User: What are the starting sequences, and how does the binder sit on its target?

Target, a toxin from Actinomycetes or possibly one domain of it: MRVYILPRVHKRHPELTDEDVLTAFHSVMVDARRNNETWVCIGLDSRGRNVEIVYKQIGEDVLIYHAMTPPTKKIKTELAKRRY

Starting nanobody: EVQLVESGGGLVQTGGSLRLSCTASGSISSFISMGWYRQVPGTQYELVAGISSNGRTKYEDSVKGRFTISRDNAKNTLYLQMNSLKPEDTGMYYCAGLLRSTITYSWGQGTQVTVSS

Structure prediction before any mutation:
Amino acid sequence: MRVYILPRVHKRHPELTDEDVLTAFHSVMVDARRNNETWVCIGLDSRGRNVEIVYKQIGEDVLIYHAMTPPTKKIKTELAKRRY
Amino acid sequence: EVQLVESGGGLVQTGGSLRLSCTASGSISSFISMGWYRQVPGTQYELVAGISSNGRTKYEDSVKGRFTISRDNAKNTLYLQMNSLKPEDTGMYYCAGLLRSTITYSWGQGTQVTVSS
């Protein structure tokens, strides 16, 4: 599995490095489907920050096109609706 | 509000075993997922093992086959069984969980694990 991060993530959120985003992504245990290929989640980065992530599953690979800290109410609400 | 308290750390020789416990002040069902994280001095935090509310587990590659995460919902306790310990497993171990009410992670205070040669 390869994980790709879109450059716009860093442009919009320069406080998050690729390492921060990847650490947070790999810490995730649960996610919520937004649509067929798109998922939302919240993870912990290397500094202990809560990071929201939106990603697309492409075959066995992952494309992260949004990450920020702290998490927004929108992403929290989407994740809260997932049945567990 | 749910508080997490870790215990079970200590000093152990290479090849030894430890069992970490993380007791929640309320129902463990308050968490969508829970996990163990560690920090070696001078490094970043890393997820060691996680477990979701449906029982799905996840392990860091370096601990697979040696560590086992489990939970006991009746005791509101998360466990990490650590076998075949190595010096590189030395670090501060934290229990954390993703709270359903806030959809954010909360941390415990940590327990020190030291593995001697």
């Amino acid at each position: 599995m390869r994980v790709y991060i879109l450059p716009r993530v860093h442009k919009r959120h320069p406080e998050l490095t690729d390492e921060d985003v990847l650490t947070a992504f790999h810490s995730v245990m649960v996610d919520a489907r937004r649509n067929n290929e798109t998922w939302v989640c919240i993870g912990l980065d290397s500094r202990g920050r809560n990071v929201e992530i939106v990603y697309k599953q492409i075959g066995e690979d992952v494309l992260i096109y949004h990450a920020m800290t702290p998490p927004t109410k929108k992403i929290k609400t989407e994740l809260a609706k997932r049945r567990y | 509000e749910v508080q997490l308290v870790e215990s079970g750390g200590g000093l152990v020789q290479t090849g030894g075993s430890l069992r970490l416990s993380c007791t929640a002040s309320g129902s463990i069902s308050s968490f969508i997922s829970m996990g163990w994280y560690r920090q070696v001095p001078g490094t970043q935090y890393e997820l060691v093992a996680g477990i979701s509310s449906n029982g799905r587990t996840k392990y860091e590659d370096s601990v697979k086959g040696r560590f086992t995460i489990s939970r006991d919902n009746a005791k509101n306790t998360l466990y990490l069984q650590m076998n075949s310990l190595k010096p590189e497993d030395t670090g501060m171990y934290y229990c954390a969980g993703l709270l359903r009410s806030t959809i954010t992670y909360s941390w415990g205070q940590g327990t020190q694990v030291t593995v001697s040669s």

Advisor: Numbering runs sequentially along each chain, with no antibody scheme. All structures and changes in binding here are computed, and none is confirmed by measurement.

The nanobody's CDR3 lies against target strand residues Ile42 to Leu44 and reaches the helix carrying Lys76, Leu79 and Ala80. CDR1 and CDR2 meet the target loop around Met29 and Val30, with binder Lys58 hydrogen-bonding to the backbone of target His26 and Val28. In the framework, Tyr37 and Trp107 cover target Leu44, while Gln44 and Tyr45 hydrogen-bond to target Ser46.

User: The first round swaps binder Ile103, which rests against target Ile42, Lys76, Leu79 and Ala80. What does I103W do?

Advisor: It ranks about the same, so the starting design stays. Tryptophan keeps the helix contacts and trades target Ile42 for Val30, while binder Gln44 loses its hydrogen bond to target Ser46. The patch seems to accept a larger hydrophobic group without rewarding it.

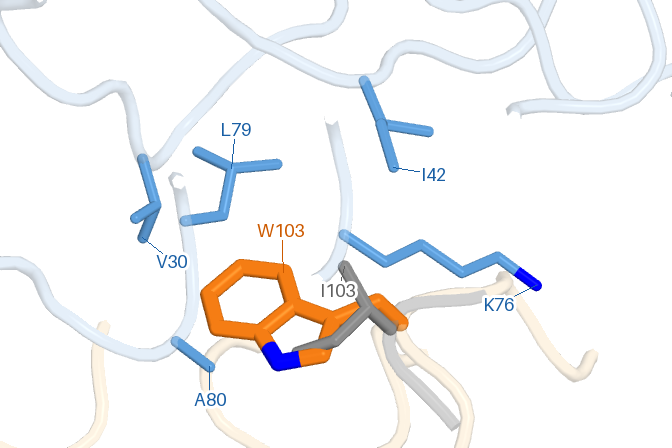
I103W, with the old side chain gray, the new one orange, and target Val30, Ile42, Lys76, Leu79 and Ala80 blue. In every panel, a dashed line is a polar contact in that particular model; the text follows the consensus of the predictions, so the two can differ.

User: And Y105H? Binder Tyr105 lies along target Ile42, Gly43, Leu44 and Asn50, hydrogen-bonding to the Ile42 backbone and, through its own backbone, to Asn50.

Advisor: Predicted binding is essentially unchanged, and tyrosine stays. Histidine still covers the strand. It loses the bond to target Ile42 but adds a side-chain bond to Asn50, which may compensate.

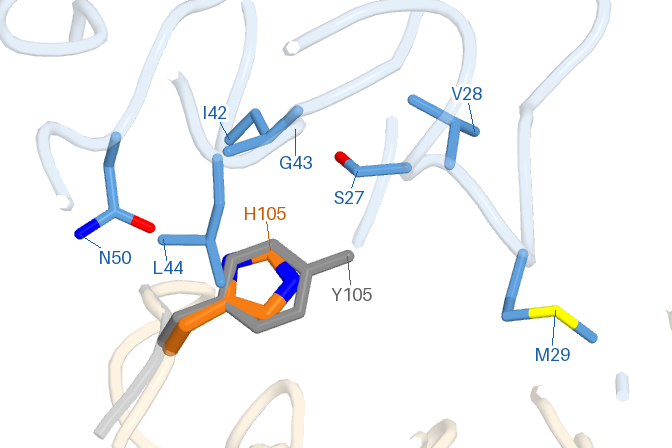
Y105H beside target Ile42, Gly43, Leu44 and Asn50.

User: Binder Thr104 also touches target Asn50. How does T104H fare?

Advisor: It ranks level with the starting design and is not kept. Histidine holds the contact and adds a hydrogen bond to target Asn50, perhaps worth little because water competes for the same groups.

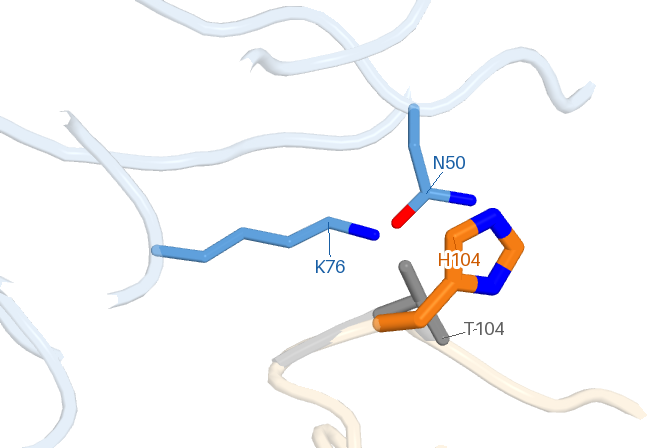
T104H with target Asn50 and Lys76.

User: What about S33N+T102A+Y105M? Binder Ser33 contacts target Met29, Thr102 grazes target Lys76, and Tyr105 covers the strand.

Advisor: The swaps are predicted to impair binding severely. The binder has no reliable placement, so there are no new contacts to read. Losing the tyrosine ring may matter, but the three effects cannot be separated.

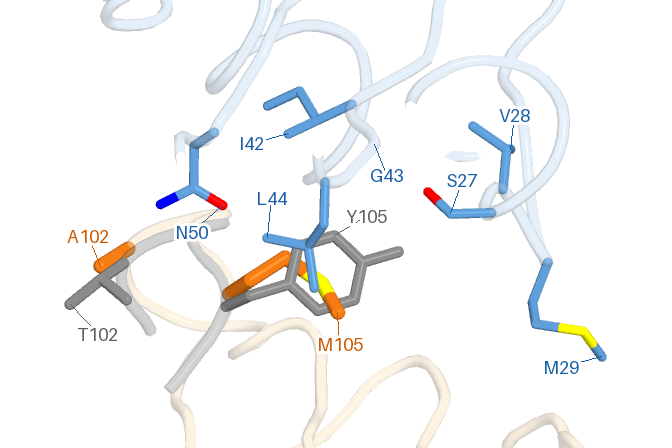
Y105M and T102A, with target Met29, Ile42, Leu44 and Asn50.

User: Next is I32R+S52P+R100L. Binder Ile32 sits against target Val30 and Tyr84, Ser52 brushes target Met29 and Val30, and Arg100 just reaches target Tyr84.

Advisor: This ranks worse, and its position on the target is uncertain. Arginine puts a charge at a hydrophobic contact and proline constrains the CDR2 backbone; either could contribute.

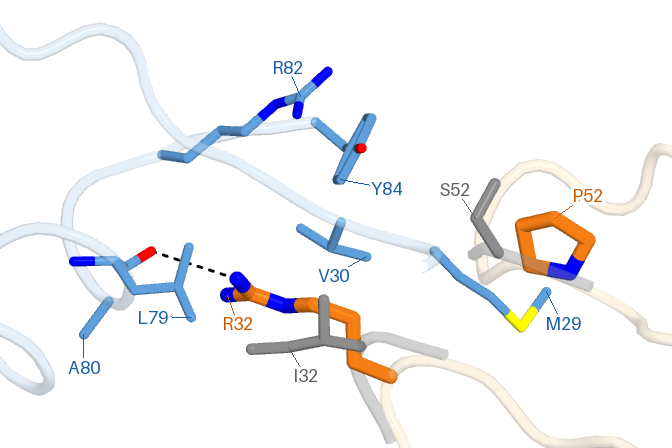
I32R and S52P near target Met29, Val30 and Tyr84.

User: How about I32L+I103M+T104D? Binder Ile32 meets target Val30 and Tyr84, Ile103 meets Ile42 and the helix, and Thr104 meets Asn50.

Advisor: The modelled interaction gets stronger, and this becomes the best design so far, with all three swaps carried forward. Binder Leu32 touches target Val30 and Arg82, Met103 keeps the helix but leaves Ile42, and Asp104 forms a salt bridge with target Lys76. Pairing opposite charges beside a hydrophobic contact is a plausible source of the gain, though no swap is isolated.

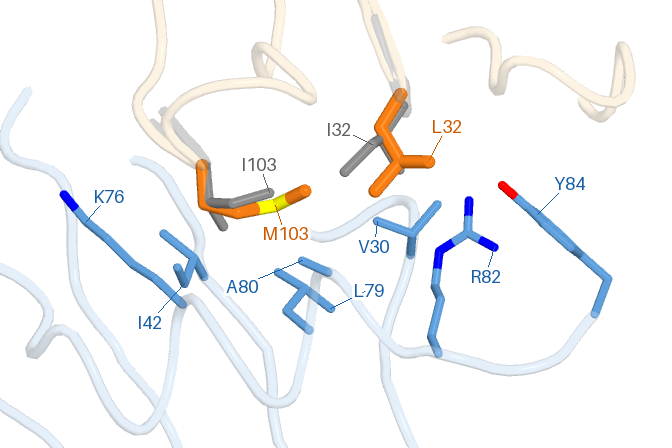
I103M and I32L among target Val30, Lys76, Leu79, Ala80, Arg82 and Tyr84.

User: On that design, binder Ser52 only skims target Met29 and Val30. What happens with S52W?

Advisor: Predicted binding weakens sharply, and no dependable arrangement emerges. There may be too little room beside this target loop for an indole ring.

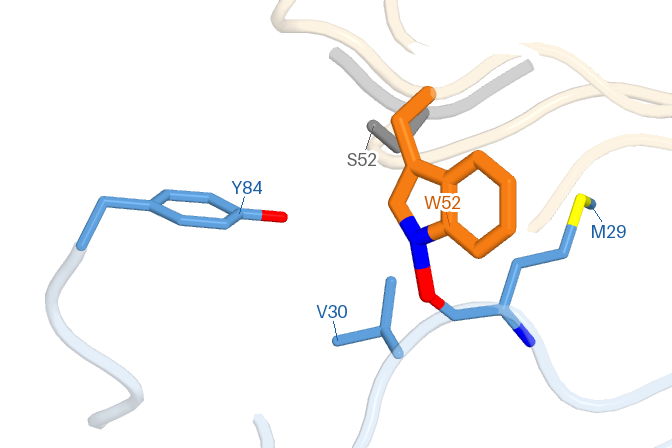
S52W with target Met29, Val30 and Tyr84.

User: And L32M+S33Y+L98I? Binder Leu32 contacts target Val30 and Arg82, Ser33 contacts Met29, and Leu98 lightly touches Val30 and Leu79.

Advisor: The combination ranks far worse, leaving the binder without a clear placement. Tyrosine is the largest size change and might crowd target Met29, but the other swaps could share the blame.

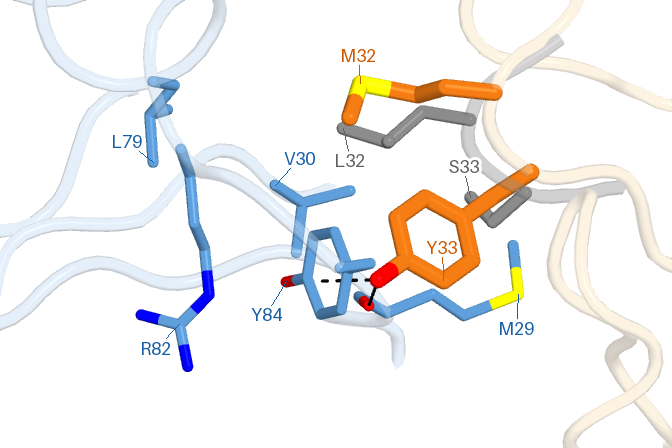
L32M and S33Y near target Met29, Val30 and Arg82.

User: L32I+S33K+S52A changes binder Leu32, Ser33 and Ser52, all beside target Met29 or Val30. How does it compare?

Advisor: It is predicted to weaken binding greatly, and the complex is too uncertain to interpret. Isoleucine was accommodated at 32 in the starting design, so suspicion falls more on the long, charged lysine or the loss of the hydroxyl at 52.

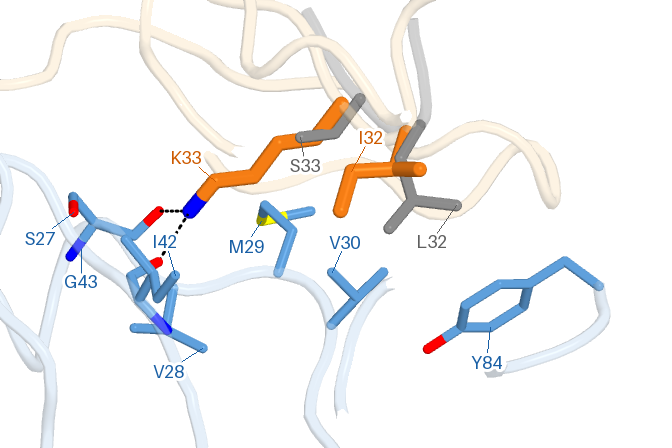
S33K and L32I with target Met29, Val30 and Tyr84.

User: What of G50N+I51F+Y105W? Binder Gly50 and Ile51 scarcely reach target Met29, while Tyr105 lies on Ile42 to Leu44 and bonds to the Ile42 backbone.

Advisor: The modelled interaction gets much weaker, with no trustworthy binding position. Every swap adds bulk, so crowding is possible, but its location is unknown.

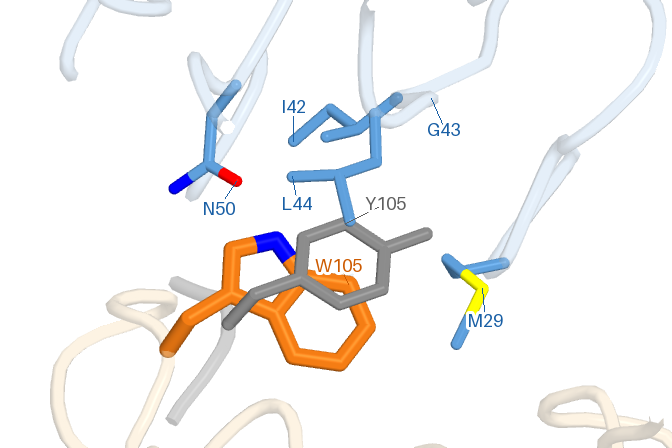
Y105W beside target Met29, Ile42, Gly43, Leu44 and Asn50.

User: Then I51F+M103Q+Y105H, with binder Ile51 near target Met29, Met103 on the helix and Tyr105 on the strand?

Advisor: It ranks worse. Binder Phe51 remains marginal, Gln103 keeps the helix contacts, and His105 gives up target Ile42 while bonding to Asn50. Elsewhere, binder Ser53 gains a hydrogen bond to target Arg82 and Leu32 loses Val30. Since histidine alone was neutral in the starting design, polar glutamine against target Leu79 and Ala80 is a reasonable suspect, though Phe51 is not excluded.

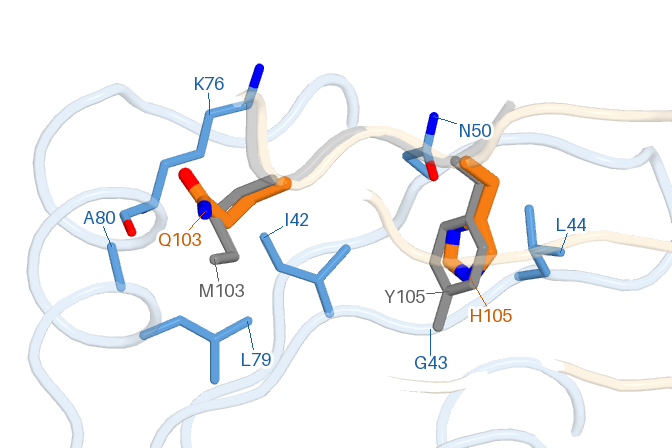
Y105H and M103Q with target Ile42, Leu44, Asn50, Lys76, Leu79 and Ala80.

User: How does G50Y+D104Q+Y105G do? Binder Gly50 is at the edge of target Met29, Asp104 pairs with Lys76, and Tyr105 covers the strand.

Advisor: Binding is predicted to suffer heavily, and the binder cannot be placed with confidence. The swaps remove a charge and a ring while adding bulk at 50, and any of these could be costly.

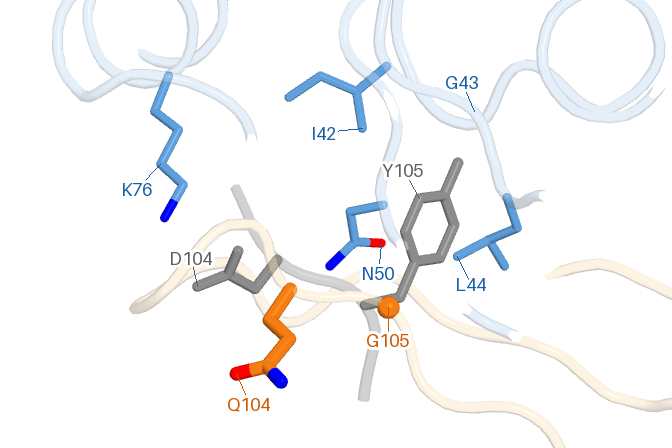
Y105G and D104Q near target Ile42, Leu44, Asn50 and Lys76.

User: And S33K+T102A+D104E, where binder Ser33 touches target Met29, Thr102 brushes Lys76 and Asp104 makes the salt bridge?

Advisor: This ranks far worse, with no settled arrangement. Glutamate retains the charge, albeit with a longer reach. Every design that replaces binder Ser33 has fared much worse, suggesting a need for a small residue, although other swaps always accompany it.

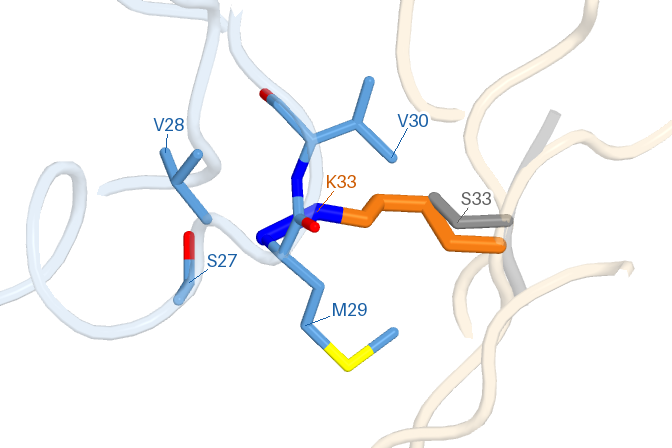
S33K with target Ser27, Val28, Met29 and Val30.

User: Y105F removes just the hydroxyl from binder Tyr105, which bonds to the target Ile42 backbone and lies over Ile42 to Leu44. What follows?

Advisor: The swap is predicted to impair binding. Phenylalanine touches target Gly43, Leu44 and Asn50 but loses Ile42 and its hydrogen bond, while binder Arg56 gains a bond to the target Met29 backbone. The ring seems to benefit from a polar anchor, which histidine could also supply through target Asn50.

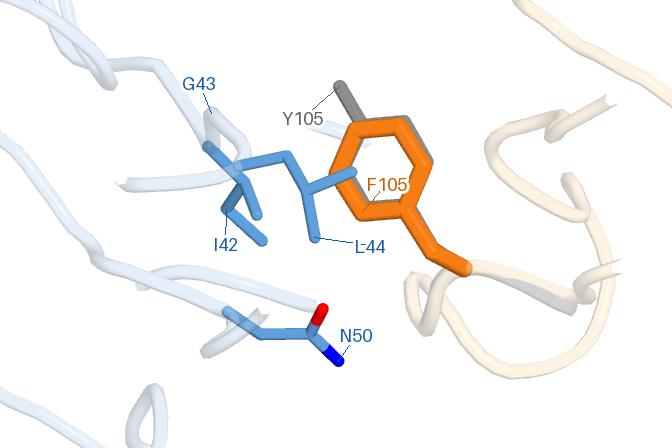
Y105F beside target Ile42, Gly43, Leu44 and Asn50.

User: And Y105G alone, taking that whole side chain off the target strand?

Advisor: The modelled interaction gets far weaker, and the binder's position becomes uncertain. The loss exceeds phenylalanine's, suggesting that the ring itself matters; glycine may also loosen CDR3.

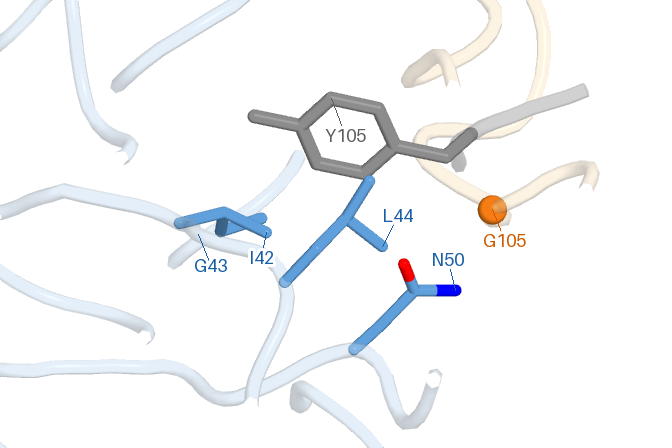
Y105G with target Ile42, Gly43, Leu44 and Asn50.

User: What about L32V+S52F+Y105S? Binder Leu32 meets target Val30 and Arg82, Ser52 skims Met29 and Val30, and Tyr105 holds the strand.

Advisor: It ranks much worse. Binder Val32 and Phe52 touch target Val30, and Ser105 contacts Met29 instead of the strand. Binder Lys58 loses target Val28 and Met29. New contacts link binder Ser33 to the target Met29 backbone, Ser53 to Tyr84, and Arg56 to Asp31 by a salt bridge. The interface appears to shift, with these gains failing to replace the original anchors.

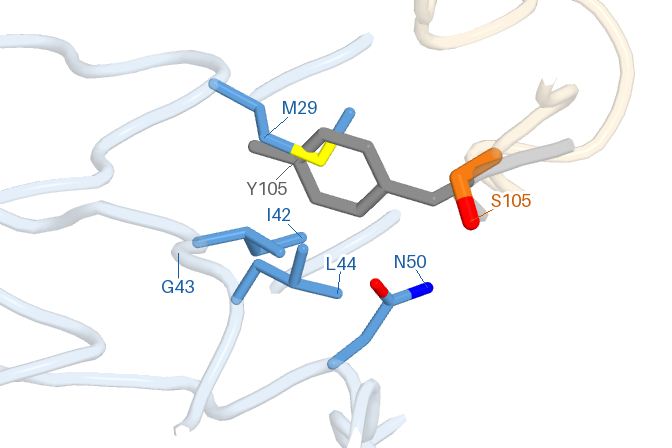
Y105S with target Met29, Ile42, Gly43, Leu44 and Asn50.

User: Binder Gly50 hardly reaches target Met29. What does G50Y do by itself?

Advisor: It is predicted to weaken binding substantially. Tyr50 presses against target Met29, and binder Tyr37 gains contacts with Ser27 and Met29, including a bond to the Ser27 backbone. However, binder Lys58 loses Met29 and its bonds to the target His26 and Val28 backbone. The added ring probably displaces the target loop from that lysine.

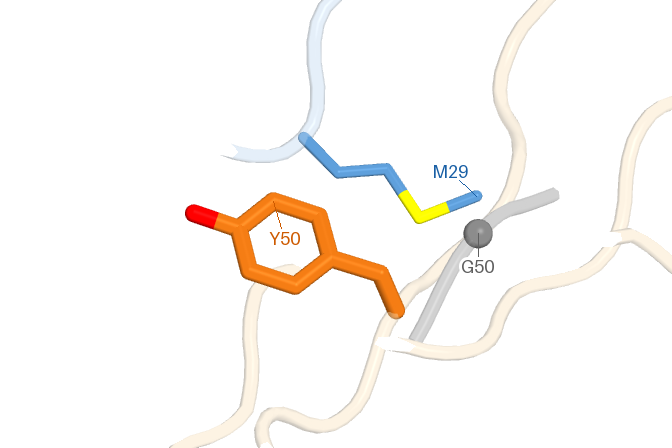
G50Y beside target Met29.

User: Binder Ser53 makes only faint contact with target Arg82 and Tyr84. How does S53F fare?

Advisor: It is predicted to strengthen binding greatly and becomes the best design so far. Phe53 settles against target Val30 and Tyr84, and binder Leu32 gains contact with Tyr84 too. The ring probably completes a hydrophobic cluster that serine was too small and polar to fill.

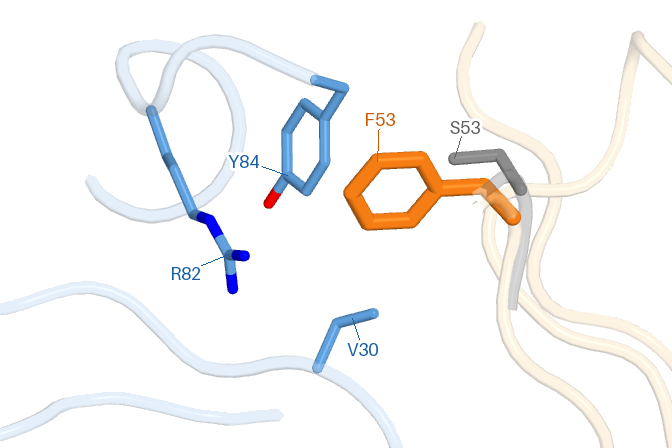
S53F with target Val30, Arg82 and Tyr84.

User: Which design comes out best overall?

Advisor: The one carrying I32L+S53F+I103M+T104D, which ranks far better than the start and has a confidently predicted interface.

Its sequence is: EVQLVESGGGLVQTGGSLRLSCTASGSISSFLSMGWYRQVPGTQYELVAGISFNGRTKYEDSVKGRFTISRDNAKNTLYLQMNSLKPEDTGMYYCAGLLRSTMDYSWGQGTQVTVSS

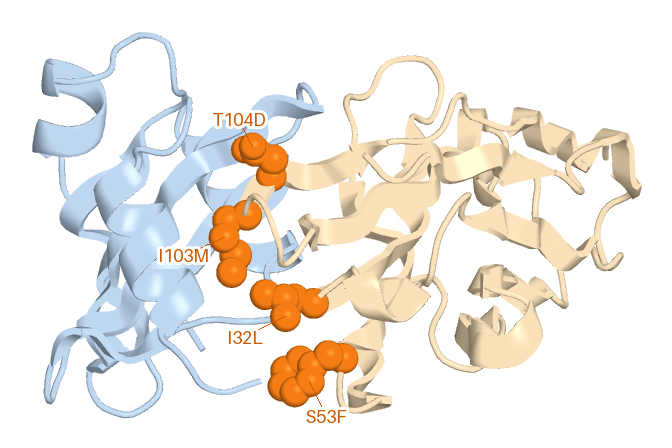
The final complex, with the target pale blue, the binder pale orange and side chains that differ from the start as orange spheres.

User: What does this target want from a binder?

Advisor: The predictions favor hydrophobic cover for target Val30 and Tyr84, supplied by binder Leu32 and especially Phe53. Along target Ile42 to Leu44, they favor a ring with a hydrogen-bonding group at binder position 105: tyrosine serves, and histidine matched it in the starting design. At the target helix, they favor a hydrophobic residue at 103 beside Asp104, which pairs with target Lys76 and bonds to Asn50 in the final model, though Met103 and Asp104 were only introduced together with Leu32.

The best model also retains binder Lys58 against the backbone of target His26 and Val28, Tyr37 and Trp107 over target Leu44, and Gln44 and Tyr45 at target Ser46.

The predictions disfavor stripping the ring or its polar group from binder position 105, and adding bulk near target Met29 at binder positions 50, 52 and, less certainly, 33. A large side chain is favored at 53, where it can meet open hydrophobic surface, while the residues facing Met29 at those positions seem best left small.